Side-chain changes in a minibinder against a DUF4183 protein

The target is the DUF4183 domain-containing protein from Candidatus Scalindua sp.

Target sequence: MARVDVLGQLTSDEILIIQAIEAGTYFIEGGVPTGVINDANVTFTLAGTPAPAASLAVYVNGQRMKITEDYTLSGNTLTMDVAPQVGDILQVDYRVDPT

Starting binder sequence: SLSKKEKKRLMLQLVRKHGLVGNPHFYFELDFKNNKIIFEAENYPEEEFEEFSKLLEELYKKYIQ

Predicted starting complex, target first:
């Protein structure tokens, strides 16, 4: 029986390296949360769920916000302590669980 | 004097007023304990990074500190 592997014959270590590279592709950079920016709305929805939750970085106009002080996170729901104003740019970086 | 939360909000307004919003590769964090701004940039022109950093430090000194 002949078994043909597209990458030839990989060792266990080479397979683990490839899997680690693929897992690293699940990082969201510069995500734009869904929600109205109108001086009133504090609730925004992320396209994915940060995993771990601590991987989430939140920026308003480039200024880094601090968890608990400036926002809270529950699942993929971001709640800002102070509503972003019209003209503000809300962006997030976070890692998602590939599974 | 202004609270930490009021200082953060004033800084957001100053950044917007001076047209520094919308650049996804220029970031900063306020360190009130040390009266410093910590800057971070990716693929950002060095001359523009220096100009923005200097402006933000001047705004911080004038209005926040």
């Amino acid at each position: 029986m002949a078994r043909v592997d597209v990458l030839g014959q990989l060792t266990s270590d080479e397979i683990l390296i490839i899997q680690a590279i693929e897992a690293g592709t699940y990082f969201i950079e510069g995500g734009v949360p869904t929600g109205v920016i109108n001086d009133a709305n504090v609730t925004f929805t992320l396209a994915g769920t940060p995993a771990p939750a601590a991987s989430l970085a939140v920026y308003v106009n480039g200024q880094r916000m601090k968890i608990t002080e400036d926002y809270t996170l529950s699942g993929n729901t971001l709640t800002m302590d102070v509503a972003p104003q019209v003209g503000d740019i809300l962006q997030v970086d976070y890692r998602v669980d590939p599974t | 004097s202004l609270s930490k939360k009021e200082k953060k909000r004033l800084m957001l307004q100053l950044v917007r007023k001076h047209g520094l919003v919308g650049n996804p590769h220029f970031y900063f964090e306020l360190d009130f304990k040390n009266n410093k701004i910590i800057f971070e940039a990716e693929n950002y022109p060095e001359e523009e990074f220096e100009e923005f950093s200097k402006l933000l430090e001047e705004l911080y000194k004038k209005y926040i500190q």

Every structure and outcome here is a computed prediction, untested by experiment.

The first mutant has isoleucine in place of Val21, in a binder loop, and lysine in place of Leu55, in the second helix. The starting design has no reliable placement on the target, so neither old residue has a known partner. The predicted outcome for engagement of the target is a large improvement, and this becomes the best design so far. Ile21 rests against the target's Asn61, while Lys55 makes no lasting contact. The larger isoleucine may help seat the loop, and lysine may suit the helix, but their contributions cannot be separated.

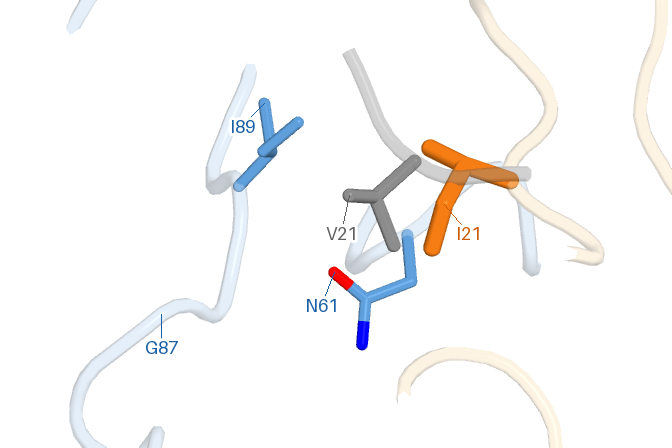
Isoleucine in place of Val21 near Asn61, Gly87 and Ile89, with the old side chain gray, the new one orange and target residues blue. In every panel, a dashed line is a polar contact in that particular model; only those that persist from model to model count as bonds in the text.

Next comes arginine in place of Phe28, in the binder's first strand. Phe28 forms backbone hydrogen bonds with the target's Gly62 and Arg64 and lies against Gly62 and Gln63. Relative to the best design so far, the change seems to strongly disfavor complex formation in the prediction. The binder loses its defined position, and the change is dropped. Arginine could make the same backbone bonds, so the likelier causes are the missing ring and a positive charge brought near the target's Arg64.

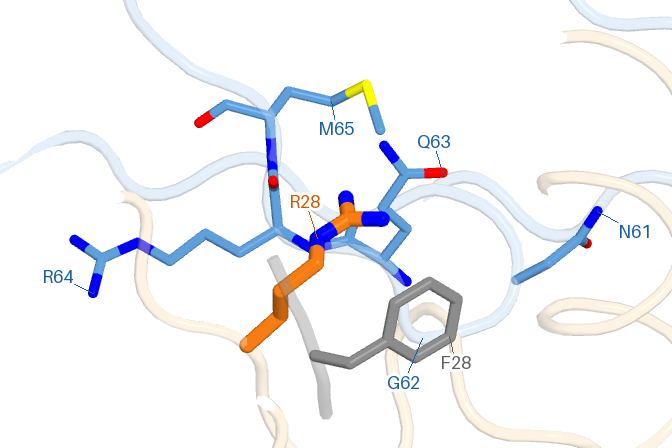
Arginine in place of Phe28, laid onto the earlier pose beside target Gly62, Gln63 and Arg64.

Arginine now goes in place of both Met11, in the binder's first helix, and Glu29, in its first strand. Met11 has no consistent partner, and Glu29 leans on the target's Arg64. The modelled complex is likely much looser than with the best design so far. No dependable arrangement emerges, and neither change is kept. Arg29 could be repelled by the target's Arg64, though a charge at position 11 may also do harm.

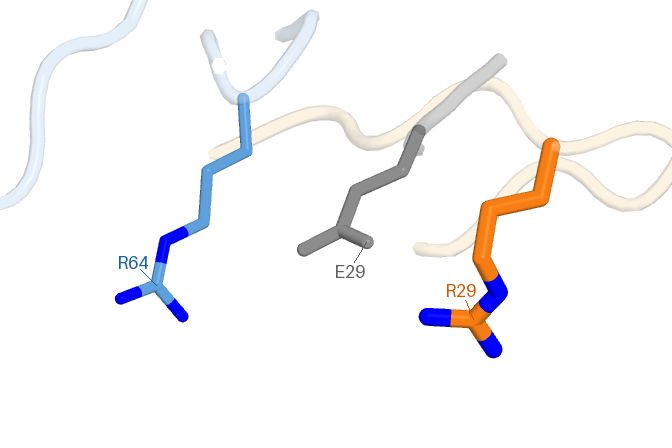
Arginine in place of Glu29, laid onto the earlier pose beside target Arg64.

The following mutant has alanine in place of both Lys8 and Glu29 of the binder. Lys8, in the first helix, forms salt bridges with the target's Asp70 and Asp81, hydrogen bonds to the backbone of Glu69 and touches Val82; Glu29 lies against Arg64. The binder is now predicted to bind much less readily. It finds no settled position, and the pair is discarded. Alanine has neither the reach nor the charge to engage that acidic patch, a plausible cause, although the two changes are confounded.

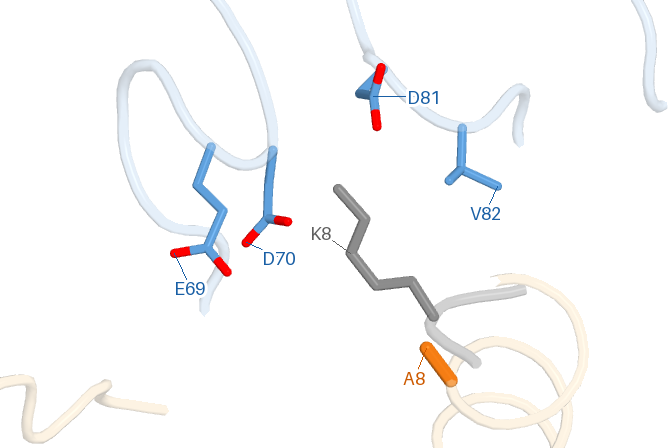
Alanine in place of Lys8, laid onto the earlier pose near target Glu69, Asp70, Asp81 and Val82.

Histidine in place of Lys5 is paired with asparagine in place of Asp31. Lys5, in the binder's first helix, lies along the target's Asp81 and Val82 and hydrogen bonds to the Asp81 backbone. Asp31, in the first strand, only grazes the target's Lys66. The computed outcome for target engagement is a large loss. The binder cannot be placed reliably, and both changes are set aside. Histidine is shorter than lysine and mostly neutral, and asparagine has no charge, so each may give up an attraction to the target.

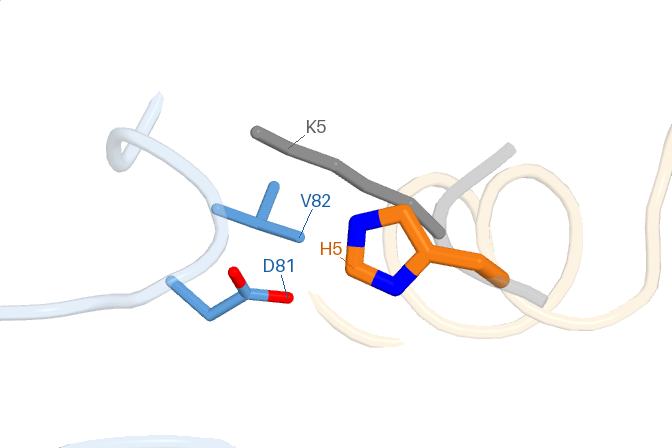
Histidine in place of Lys5, laid onto the earlier pose beside target Asp81 and Val82.

Then come phenylalanine in place of the binder's Met11, which has no regular target contact, and valine in place of Gly22, a loop residue whose backbone hydrogen bonds to that of the target's Asn61. Against the best design so far, the pair is predicted to strongly disfavor complex formation. The docking becomes uncertain, and neither is retained. Glycine allows backbone angles that branched valine resists, so the loop may be distorted, but the bulk of Phe11 could also be responsible.

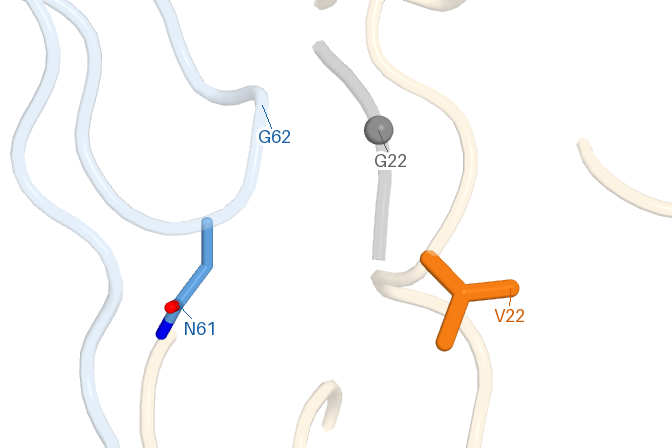
Valine in place of Gly22, laid onto the earlier pose near target Asn61 and Gly62.

In the same binder loop, the next mutant has arginine in place of Gly22 and glutamine in place of Pro24. Gly22 makes its backbone bond to the target's Asn61, and Pro24 sits against Tyr59 and Gln91. The predicted complex is likely far looser than with the best design so far. It has no well-defined geometry, and the changes are dropped. Glycine and proline may together set the loop's shape, though neither has been replaced alone.

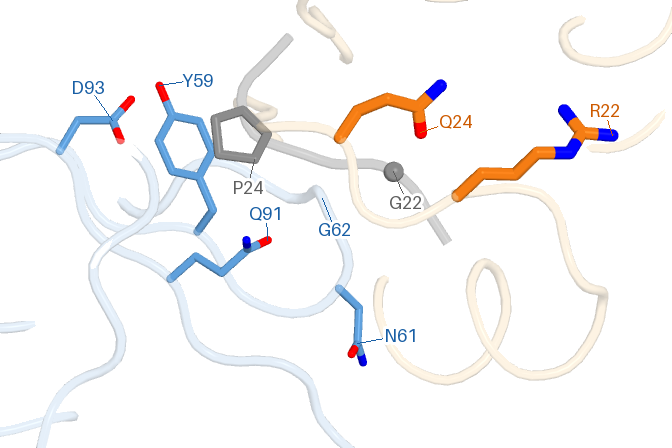
Arginine in place of Gly22 and glutamine in place of Pro24, laid onto the earlier pose near target Tyr59, Asn61 and Gln91.

A single change follows, isoleucine in place of Leu12 in the binder's first helix. Leu12 touches the target's Val60, and its backbone hydrogen bonds to Asn61. The binder is now expected to bind more readily, and this becomes the best design so far. Ile12 keeps those contacts and also reaches the target's Met65. Along the helix, Lys8 gains a salt bridge with the target's Glu69 and a backbone hydrogen bond to Gln63. Lys5 trades its contacts with the Asp81 backbone and Val82 for a salt bridge with Asp81, while Lys4 eases away from Glu69. Branching closer to the backbone probably fits this hydrophobic spot better and lets the helix settle a little differently.

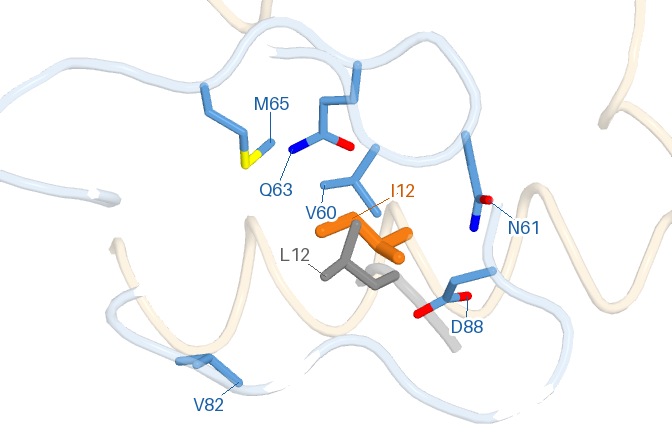
Isoleucine in place of Leu12, among target Val60, Asn61, Gln63 and Met65.

On that background, the binder takes serine in place of Lys4 and tyrosine in place of Lys8. Lys4 only brushes the target's Glu69, whereas Lys8 forms salt bridges with Glu69 and Asp70 and has its backbone bond to Gln63. The predicted outcome for engagement is a large loss. No convincing complex forms, and the pair is not kept. Both changes remove positive charge facing an acidic surface, with Lys8 apparently having more to lose.

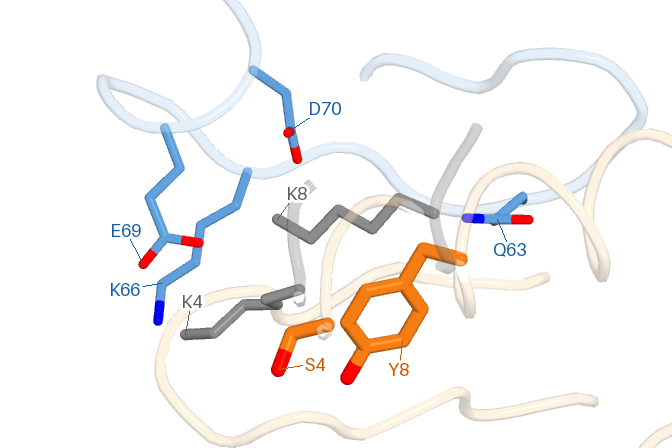
Serine in place of Lys4 and tyrosine in place of Lys8, laid onto the earlier pose near target Gln63, Glu69 and Asp70.

Tyrosine in place of Lys8 is then tried alone, at the same site facing the target's Glu69 and Asp70. Relative to the best design so far, it seems to strongly disfavor the modelled complex. The binder again lacks a reliable position, so Lys8 stays. This change is enough to undo the interface even with Lys4 present. Neither small alanine nor bulky tyrosine can form a salt bridge, which suggests that charge is what this position needs.

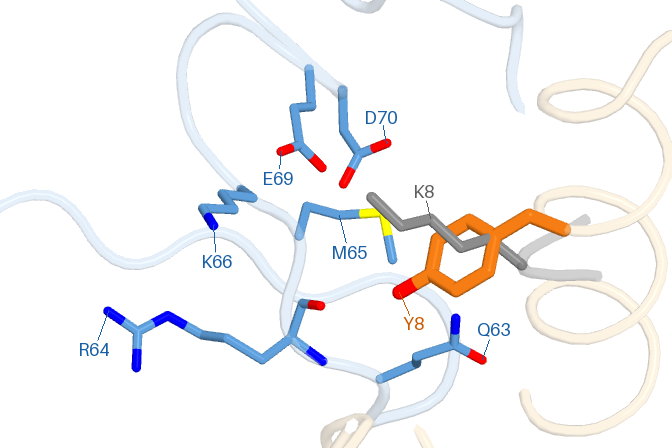
Tyrosine in place of Lys8, laid onto the earlier pose near target Gln63, Lys66, Glu69 and Asp70.

The next mutant has lysine in place of Arg16 and tyrosine in place of Phe28. Arg16, in the binder's first helix, forms a salt bridge with the target's Asp88, hydrogen bonds to Gln85 and lies against Gly87. Phe28 pairs with the target backbone at Gly62 and Arg64. The predicted complex is likely no different in strength from the best design so far, and the changes are not carried forward. Lys16 keeps the Asp88 and Gly87 contacts but bonds to the Val86 backbone instead of Gln85. Tyr28 preserves the phenylalanine's contacts and adds a hydrogen bond to Gln63. Nearby, the binder's Ile12 shifts from Met65 toward Asn61 and Gln63, and its Met11 loses a contact it had acquired with Gln63. Conserving the charge and the ring appears sufficient, and the added hydrogen bond brings no net gain.

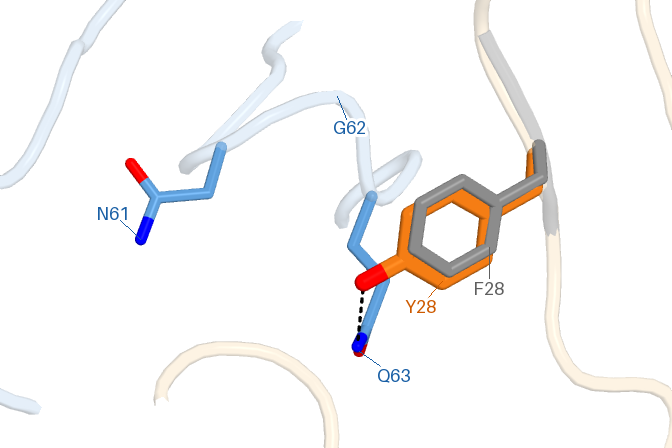
Tyrosine in place of Phe28, beside target Asn61, Gly62 and Gln63.

Now the binder has threonine in place of Asn23, in the loop, and arginine in place of Phe52, in the second helix. Neither old residue has a persistent target contact. The binder is predicted to bind more readily, making this the best design so far. Thr23 rests on the target's Gln91, while Arg52 has no steady partner. In the first helix, Arg9 now touches the target's Val82 and Ile12 touches Gln63. Threonine may help seat the loop, but an indirect effect of Arg52 on the fold or overall charge is also possible.

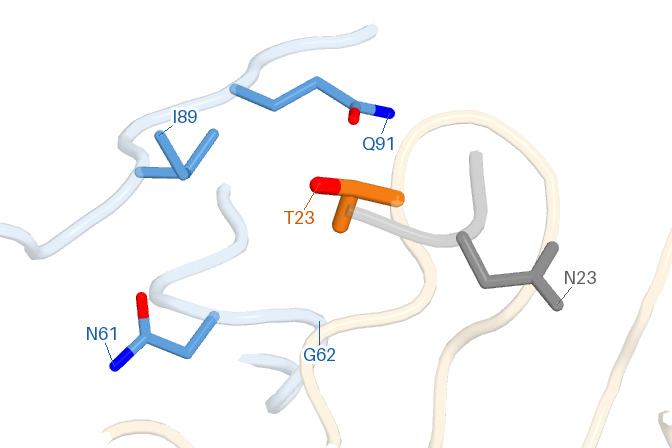
Threonine in place of Asn23, near target Asn61, Gly62, Ile89 and Gln91.

The binder's first strand next receives phenylalanine in place of Tyr27 and glycine in place of Glu29. Tyr27 lies against the target's Tyr59 and Gly62, and Glu29 against Arg64. The computed outcome for engagement is essentially no change, and the pair is left behind. Phe27 stays on Tyr59 and touches Gln91 instead of Gly62, Thr23 loses Gln91, and Gly29 scarcely meets Arg64. The hydroxyl and the glutamate both look dispensable here. That suggests the earlier loss with Ala29 owed more to removing Lys8, although the background differs.

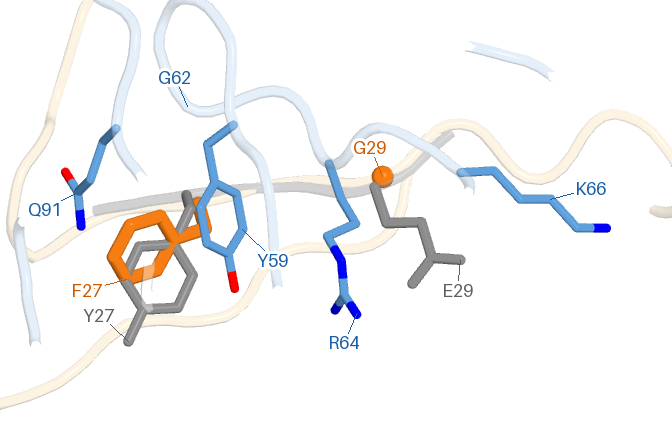
Phenylalanine in place of Tyr27 and glycine in place of Glu29, near target Tyr59, Gly62, Arg64 and Gln91.

Threonine in place of Met11 comes with histidine in place of Arg16, both in the binder's first helix. Met11 now touches the target's Gln63, and Arg16 engages Gln85, Gly87 and Asp88. Compared with the best design so far, the pair is predicted to strongly disfavor complex formation. The binder's placement becomes unreliable, and both are dropped. Unlike lysine, histidine probably cannot sustain the salt bridge to Asp88. However, every mutant that replaces Met11 has fared badly, so that change may contribute too.

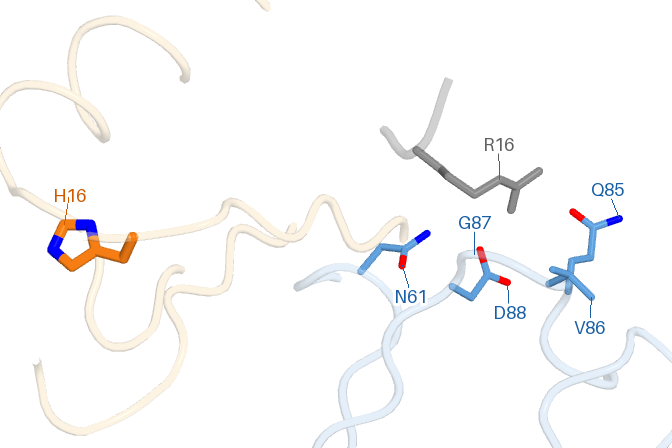
Histidine in place of Arg16, laid onto the earlier pose near target Gln85, Gly87 and Asp88.

Glutamine then goes in place of the binder's Thr23, which touches the target's Gln91. The modelled complex is likely about as tight as with the best design so far, and threonine is retained. Gln23 makes no lasting contact, so the Gln91 contact seems to matter little. The earlier gain may have come from removing asparagine or from Arg52, and the contacts do not say which.

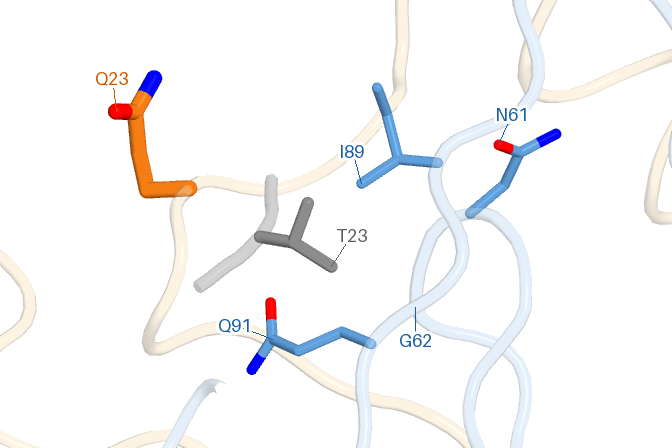
Glutamine in place of Thr23, near target Asn61, Ile89 and Gln91.

Another mutant has methionine in place of the binder's Arg9, which lies against the target's Val82, and valine in place of Ile21, which meets Asn61 and Ile89. The binder is expected to bind about as before, and neither change is adopted. Both new residues keep the same partners. Position 9 probably contributes through its aliphatic stem more than its charge. Valine is adequate at 21 in this setting, which cautions against crediting the first gain to isoleucine alone.

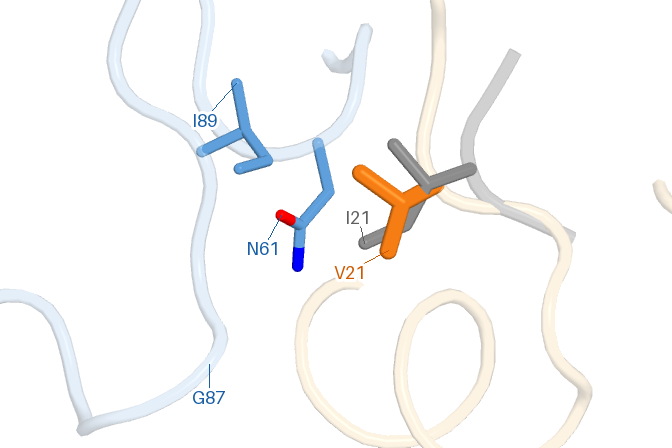
Valine in place of Ile21, near target Asn61, Gly87 and Ile89.

The best design overall carries Ile12, Ile21, Thr23, Arg52 and Lys55. It is predicted to bind far better than the start, with a well-defined interface.

Final binder sequence: SLSKKEKKRLMIQLVRKHGLIGTPHFYFELDFKNNKIIFEAENYPEEEFEERSKKLEELYKKYIQ

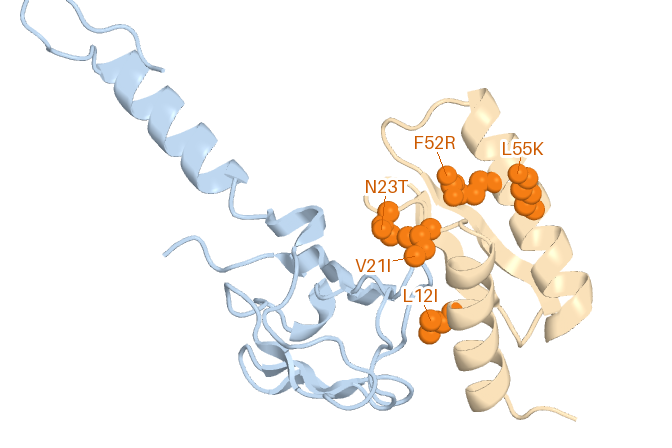
The whole final complex, with the target pale blue, the binder pale orange and side chains that differ from the start as orange spheres.

For this target, the predictions favor a binder helix that presents long, positive side chains to the acidic residues. The clearest case is Lys8, facing the target's Glu69 and Asp70, supported by Lys4 at Glu69, Lys5 at Asp81, and arginine or lysine at 16 reaching Asp88. Between these, isoleucine is preferred to leucine at 12, against the target's Val60 and Met65. The binder's strand pairs with the target backbone at Gly62 and Arg64 and does best with an aromatic ring at 28, while another at 27 meets Tyr59. In the loop, isoleucine or valine at 21 covers the target's Asn61 and Ile89, and binder positions 9, 23 and 29 allow some variation.

The predictions argue against removing the charge at binder position 8 or putting arginine at 28. They also caution against histidine at 5 or 16, arginine at 29, and replacing Met11, Gly22 or Pro24, although those changes were only tested in pairs.